# Reading a minibinder interface on an archaeal phosphoesterase

A phenylalanine sits on a strand of our target, a phosphoesterase from a Candidatus Lokiarchaeota archaeon, in a site that mixes hydrophobic strand residues with loops. We follow a 67-residue minibinder through replacements at this site. All structures and binding effects are model predictions, and experiments might disagree.

Target: MVTYGIISDTHTENLNKKEINAFLEEIENIFQDVDLIIHAGDIGSEKIIEKLKQIASVKQVAGECDKGENSNPFLFFSTKEFPNLIGIIHKLPEDLEKFCDERKLTGGILIYGHTHKPVIKGTRFNVLLLNPGSPTVPEAPDQIPGFDKPVARPSVMKLIIENEVLRTFIINLKYKM

Starting binder: MTLEEYAKELDEASDYGYSDVQAVLAKWVAAHGKDEVLEFLKRRIKESGGKLEDINLMNMLYLLEQQ

Here is the predicted structure of the unmutated complex.
Amino acid sequence: MVTYGIISDTHTENLNKKEINAFLEEIENIFQDVDLIIHAGDIGSEKIIEKLKQIASVKQVAGECDKGENSNPFLFFSTKEFPNLIGIIHKLPEDLEKFCDERKLTGGILIYGHTHKPVIKGTRFNVLLLNPGSPTVPEAPDQIPGFDKPVARPSVMKLIIENEVLRTFIINLKYKM
Amino acid sequence: MTLEEYAKELDEASDYGYSDVQAVLAKWVAAHGKDEVLEFLKRRIKESGGKLEDINLMNMLYLLEQQ
Repeated sequence: MVTYGIISDTHTENLNKKEINAFLEEIENIFQDVDLIIHAGDIGSEKIIEKLKQIASVKQVAGECDKGENSNPFLFFSTKEFPNLIGIIHKLPEDLEKFCDERKLTGGILIYGHTHKPVIKGTRFNVLLLNPGSPTVPEAPDQIPGFDKPVARPSVMKLIIENEVLRTFIINLKYKM
Repeated sequence: MTLEEYAKELDEASDYGYSDVQAVLAKWVAAHGKDEVLEFLKRRIKESGGKLEDINLMNMLYLLEQQ
């Protein structure tokens, strides 16, 4: 069994020192058992990446507000535990199905950010779309018929892989901005 | 509502990128009981072949099996 921590849109430029410390303490607790961390962009300070690397290996892409040396707009990889392709892109392309087809993502995972809304969507073209939301500047997910209206909550995500079975969950932070 | 009708409701919600299946699972179990929901989830996942578009059903099955 392996667990990947998924985080995006940390936007640390919007936080004071107390908020940053509370956020990092909670992230360390949530991600203490993960084997890999994936950051889907709009990072803010590189110090966030340095802190995440103290927990596990980090794969990251750049968002709109990120500048600097590691400015990869997207990344594709596989792991021993998930041999199908995993893609990371900050903002989804307009023609998503065409993008996924050209990248041979069928049976794989595409992780994104930008919207600050948590998303778990299995597409009809057999690509799993994951957006962890934002732990610092959340947006409310869309209302689902028959359920309470959602509120914006700081969030991250865990992806669990065991015997080639995927399980993924949104983890809401107790810290509220 | 039948479990088939609930599943149609969930399919529609999945087009919006639904992410919190705990509330859905609790609603289905309250209306139909754990055993009926468990059998329904296993059948639907088997019929679809476990495609990634069924991620919400797979997450619900996992949660129910942990109870």

Residues numbered up to 67 belong to the binder, and all higher numbers to the target. Each mutant is made from, and compared with, the reference, meaning the best design so far. The first reference is the starting binder, which cannot be placed on the target with confidence.

## The binder's loops and the target's strands

If you make D15E and L52F in this binder, predicted binding goes up. A defined complex appears. Phe52, in a loop, nestles among the target's Gly107, Gly108, Asn126, Val127, Leu128 and Leu166, and hydrogen-bonds through its backbone to Asn126. Glu15, in helix 1, makes a backbone hydrogen bond to Lys121. A broad ring plausibly suits a pocket lined by glycines and aliphatic side chains, but neither replacement is tested alone. Both enter the reference.

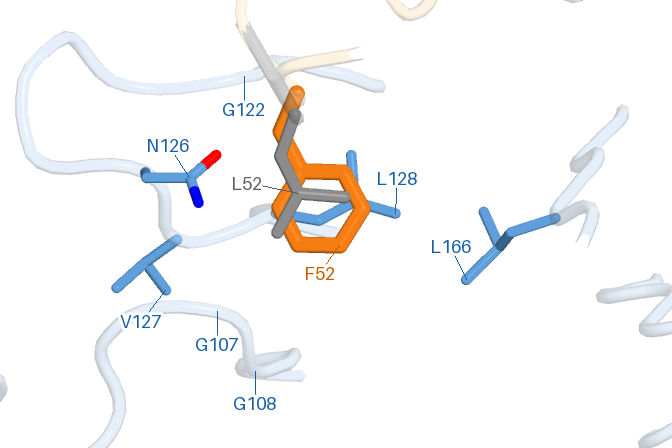
L52F among Gly107, Gly108, Asn126, Val127, Leu128 and Leu166, with the old side chain gray, the new one orange and the target's residues blue. Only one of the repeated predictions is pictured each time, with dashes for its possible hydrogen bonds; the text follows the consensus of the predictions, so the two can differ.

K51R with L63Y leaves the modelled hold on the target about as it was. Lys51 only grazes Asn126, whereas arginine rests against it and hydrogen-bonds to the backbone of Arg124. In helix 4, Tyr63 meets Phe169 as leucine does. An added hydrogen bond need not bring a net gain, and the reference stays.

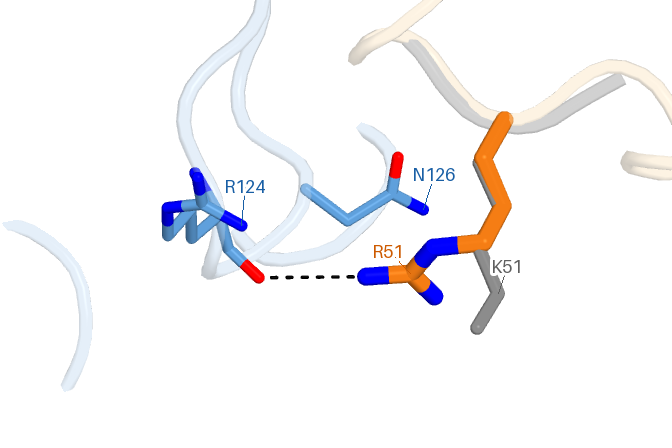
K51R beside the target's Arg124 and Asn126.

Relative to the reference, S19V makes the predicted interaction far stronger. The loop residue Ser19 lies against Ile120, while valine merely brushes Ile144 and Phe147. The gains are nearby: Gly17 forms a backbone-to-backbone hydrogen bond with Ile120, Glu15 a salt bridge with Lys121, and Tyr16 a contact with Pro145, although Tyr18 leaves Ile144 and Phe147. Valine may act by reseating the loop along the target's strand. It is carried forward.

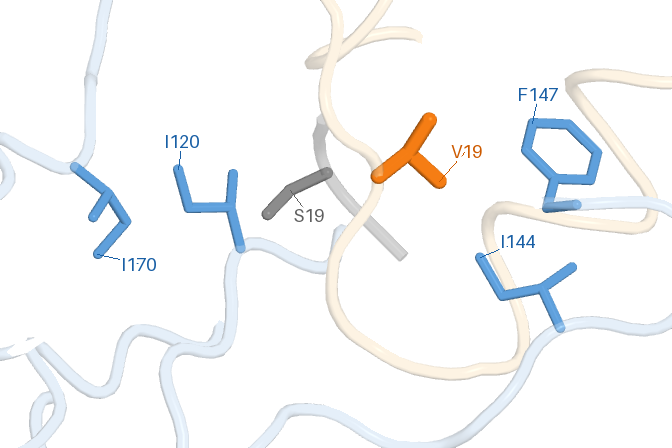
S19V near the target's Ile120, Ile144, Phe147 and Ile170.

The E53D mutant is predicted to bind less avidly than the reference. Glu53 lies along Thr123 and Arg124, but aspartate, one methylene shorter, scarcely reaches Thr123. Neighbouring Phe52 also loses its backbone hydrogen bond to Asn126. The charge is unchanged, so reach or loop geometry is the likelier cause. We keep glutamate.

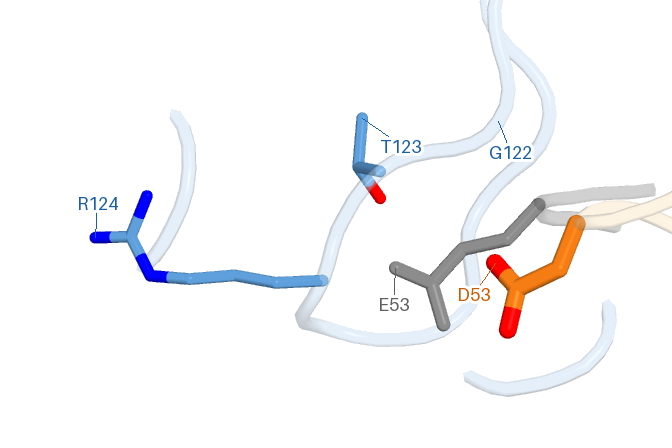
E53D beside the target's Gly122, Thr123 and Arg124.

## Helix 4 and the strand bearing Phe169

For the mutant with I55P and N56D, predicted binding strength shrinks sharply. Ile55 fits against Ile120, Leu128 and Thr168, and Asn56 skims Ile120. After the replacements, no reliable complex emerges. Proline removes a branched hydrophobic side chain and can disturb a helix, while aspartate brings charge near a nonpolar residue. Either could be responsible, and neither is kept.

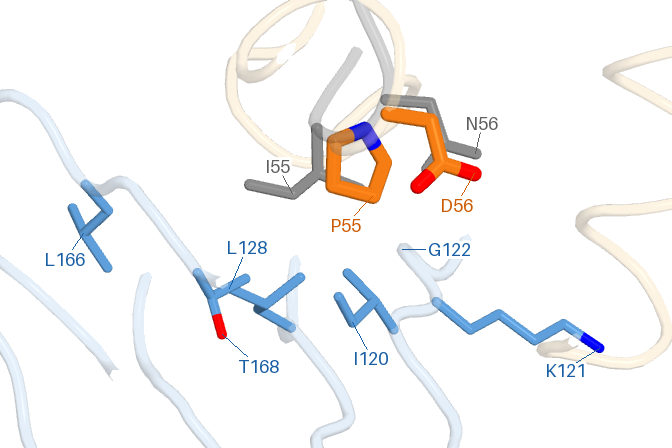
I55P and N56D near the target's Ile120, Leu128, Leu166 and Thr168.

If you make N59W, predicted binding goes down steeply. Asn59 hydrogen-bonds to the backbone of Thr168 and touches Phe169. Tryptophan instead bonds to the backbone of Leu166 and leans on Ile120 and Thr168. Lys51 gains contact with Asn126, but Ile55 loses Ile120, Ala13 loses Phe147 and Tyr18 loses Pro141. The bulky ring seems to shift the binder out of register, so asparagine stays.

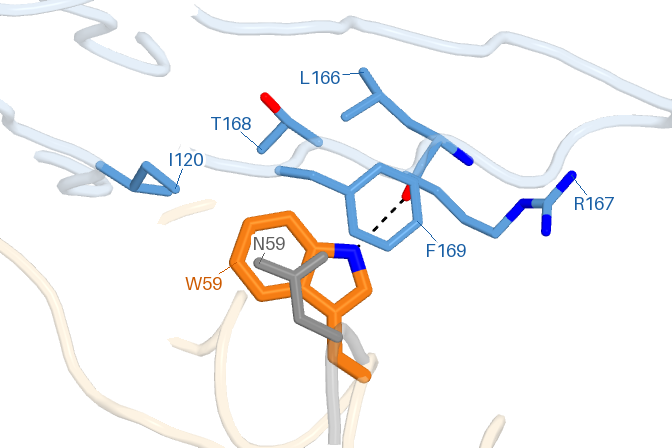
N59W near the target's Ile120, Leu166, Thr168 and Phe169.

M58Y leaves the modelled hold on the target tighter. Methionine hardly meets Leu166, whereas tyrosine settles against Val165. A rigid ring probably covers this hydrophobic strand residue better than a flexible chain can. Tyr58 joins the reference.

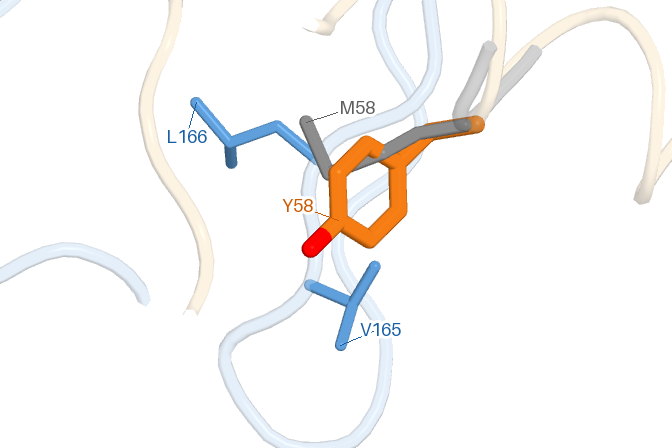
M58Y beside the target's Val165 and Leu166.

With Y16F and N59D, predicted affinity falls a long way. Phe16 retains the tyrosine's contacts with Ile144 and Pro145. Asp59 retains the bond to the Thr168 backbone but loses Phe169. Elsewhere, Glu9 parts from Phe147, Tyr58 from Val165, and Glu15 from Arg124, its salt-bridge partner in the current reference. Partly burying a charge at position 59 may be costly, though the missing hydroxyl at 16 could also matter. Both are discarded.

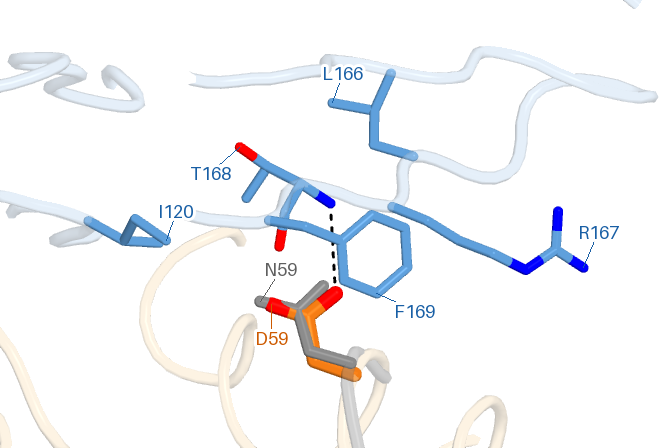
N59D near the target's Thr168 and Phe169.

## Around Arg124, Ile120 and the target's proline-rich loop

Relative to the reference, E53Y makes the predicted interaction neither stronger nor weaker. Tyrosine lies against Arg124 as glutamate does, and Phe52 picks up a contact with Phe82. A negative charge therefore appears dispensable here, despite the nearby arginine. The reference is unchanged.

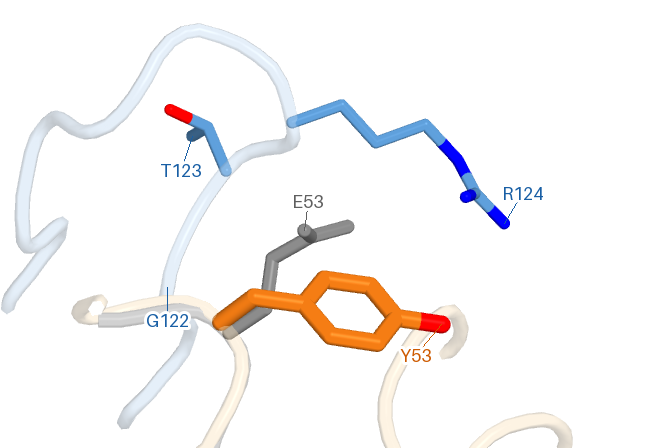
E53Y beside the target's Gly122, Thr123 and Arg124.

The mutant with G17I and K51L is expected to bind far less avidly. Gly17 pairs its backbone with that of Ile120, and Lys51 has only a glancing contact with Asn126. The mutant has no dependable placement at all. Glycine permits close approaches and backbone angles that isoleucine resists, making G17I the more natural suspect, but K51L cannot be excluded. Neither is adopted.

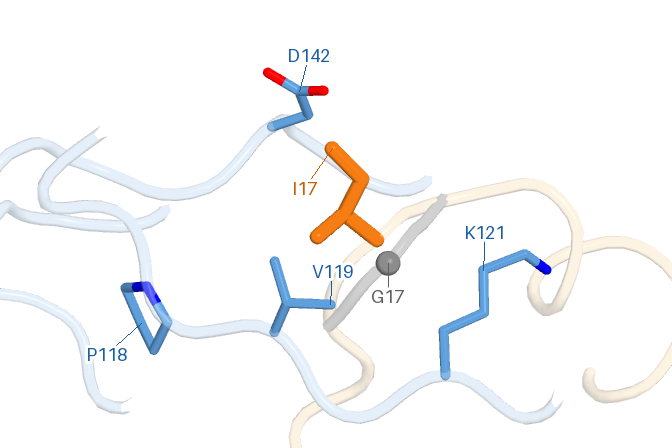
G17I near the target's Pro118, Val119, Lys121 and Asp142.

For V19T, predicted binding strength shrinks greatly. Valine only brushes Ile144 and Phe147. Threonine, of similar shape, presses against Pro118, Val119, Ile120 and Ile170, while Tyr18 loses Ile120. Both serine and threonine thus contact Ile120 and fare much worse than valine, which suggests that a hydroxyl here favors a poorer loop arrangement. Valine stays.

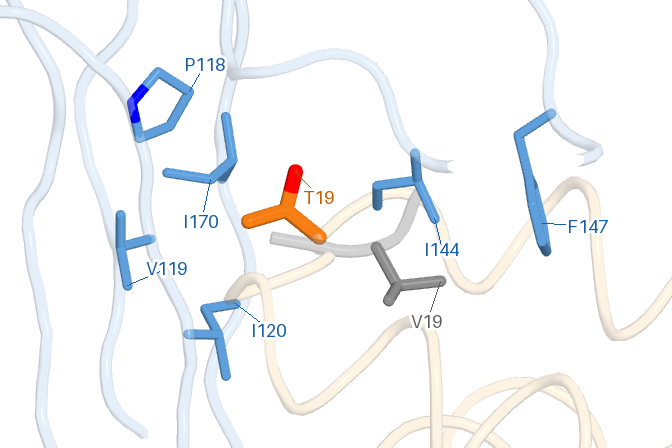
V19T among the target's Pro118, Val119, Ile120, Ile144, Phe147 and Ile170.

If you make A13Y and Y58I, predicted binding drops a great deal. Tyr13, in helix 1, touches Ile144 and Phe147 just as alanine does, while Ile58 trades the firm Val165 contact for faint ones with Val165 and Leu166. Tyr16 gains Asp142, but Glu9 loses Phe147, Tyr62 loses Ile160, and the Glu15 backbone bond to Lys121 breaks. Crowding at 13, reduced coverage at 58, or both could explain this. We retain the reference.

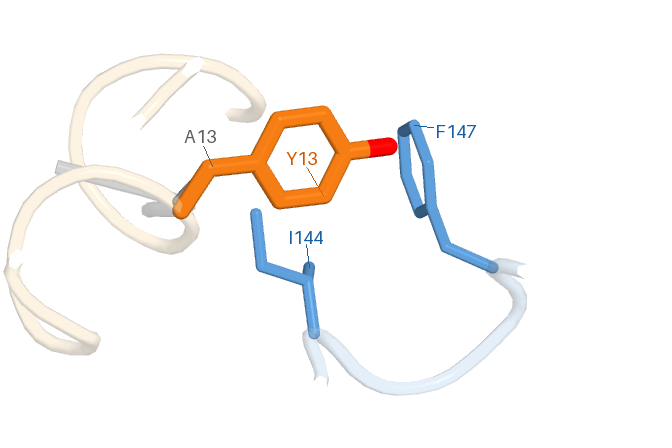
A13Y against the target's Ile144 and Phe147.

## Position 53 and the two aromatic patches

E53K leaves the modelled hold essentially as it was. Lysine gives up the Arg124 contact and just grazes Gly122. Even charge reversal is tolerated, so that side-chain contact probably contributes little. Glutamate remains in the reference.

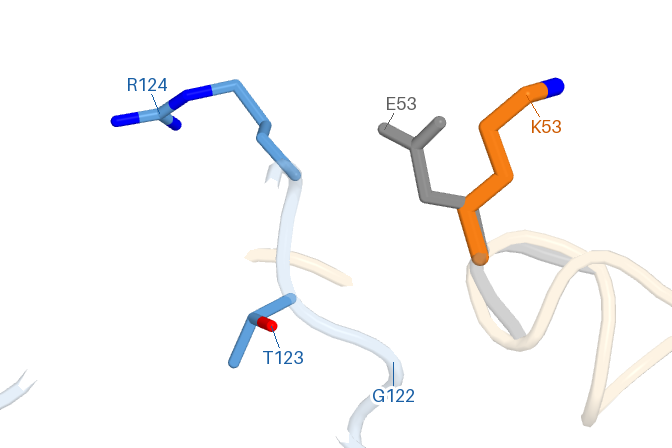
E53K beside the target's Gly122, Thr123 and Arg124.

With E9Q and E53D, predicted affinity falls markedly. Glu9, in helix 1, rests on Phe147, but glutamine finds no lasting partner. Asp53 leaves Arg124 for slight contacts with Gly122 and Thr123, and Tyr58 loses Val165. As with E53D alone, the backbone bond from Phe52 to Asn126 disappears. Since lysine does without Arg124 harmlessly, loop distortion is a better explanation for aspartate's cost than reach. E9Q may add to it, and neither is kept.

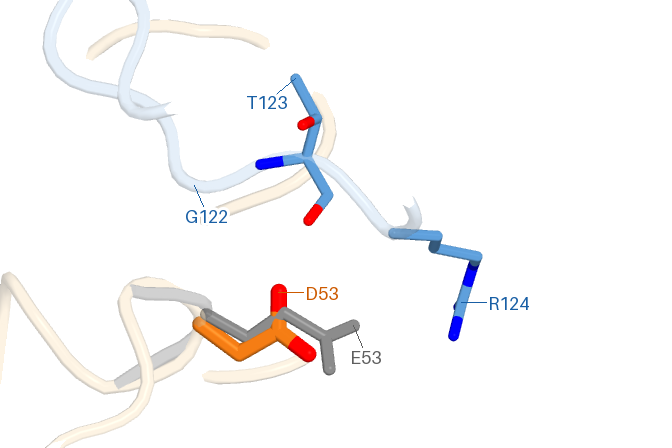
E53D near the target's Gly122, Thr123 and Arg124.

Relative to the reference, E53P with L63F makes the predicted interaction far weaker. Proline exchanges the Arg124 contact for light touches on Gly122, Thr123, Arg124 and Asn126. Phe63 still meets Phe169, yet Tyr58 loses Val165 and Tyr62 loses Ile160. Because tyrosine at 63 is tolerated alongside K51R, proline's backbone restriction seems the likelier cause, though it is not isolated. Both are set aside.

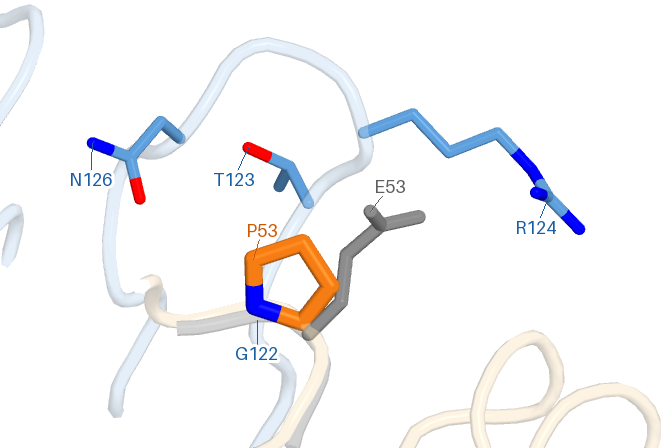
E53P beside the target's Gly122, Thr123, Arg124 and Asn126.

The mutant with E53R and L63N is predicted to bind much less avidly. The reference has Glu53 on Arg124 and Leu63 on Phe169, while the mutant yields no trustworthy complex. Lysine's tolerance at 53 argues against positive charge alone, so suspicion falls on placing a small polar amide against Phe169. That remains an inference, and the reference stands.

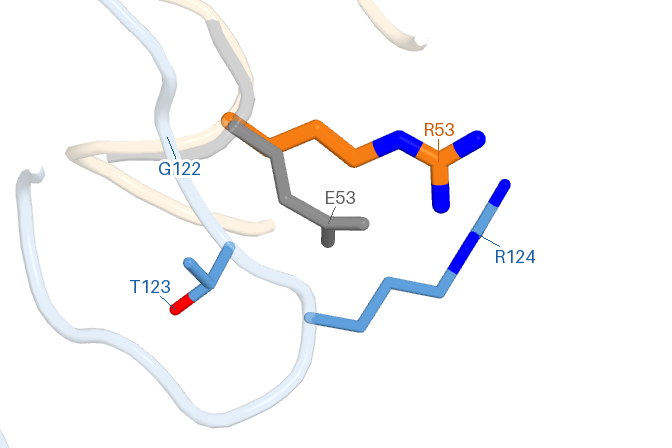
E53R near the target's Gly122, Thr123 and Arg124.

## What this target wants

The best design carries D15E, S19V, L52F and M58Y. It has a confidently modelled interface and is predicted to bind far better than the start.

Final binder: MTLEEYAKELDEASEYGYVDVQAVLAKWVAAHGKDEVLEFLKRRIKESGGKFEDINLYNMLYLLEQQ

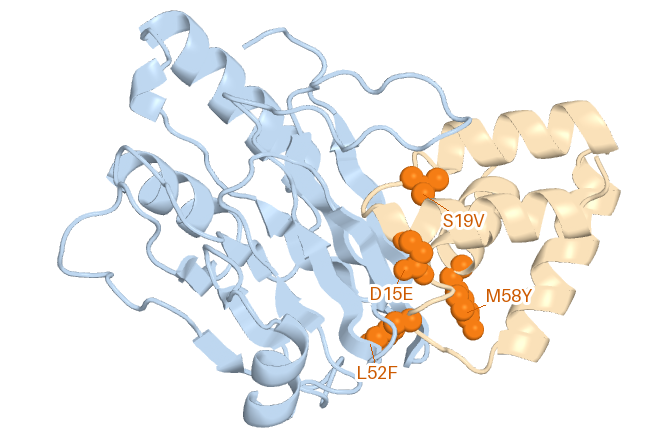
The whole final complex, with the target pale blue, the binder pale orange and side chains that differ from the start as orange spheres.

The predictions favor hydrophobic coverage anchored by hydrogen bonds involving the backbone. Phe52 fills the pocket by Leu128, and Ile55 covers Ile120, Leu128 and Thr168. Further along helix 4, they favor a ring at 58 for Val165, a compact neutral amide at 59 for the Thr168 backbone, and leucine or possibly an aromatic at 63 for Phe169. Tyr62 spans Ile160, Arg167 and Phe169.

On the other side, Glu9, Ala13 and Tyr16 meet the loop bearing Ile144 and Phe147, and Glu15 engages Lys121 and Arg124. Gly17 pairs with the Ile120 backbone, and Tyr18 lies among Pro118, Ile120, Pro141 and Ile170. Position 19 does best with nonpolar valine, while 53 accepts glutamate, tyrosine or lysine.

The predictions argue most clearly for avoiding a hydroxyl at 19, aspartate at 53 and tryptophan at 59. Paired replacements also caution, less conclusively, against bulk at 13 or 17, proline at 53 or 55, charge at 59 and a small polar residue at 63.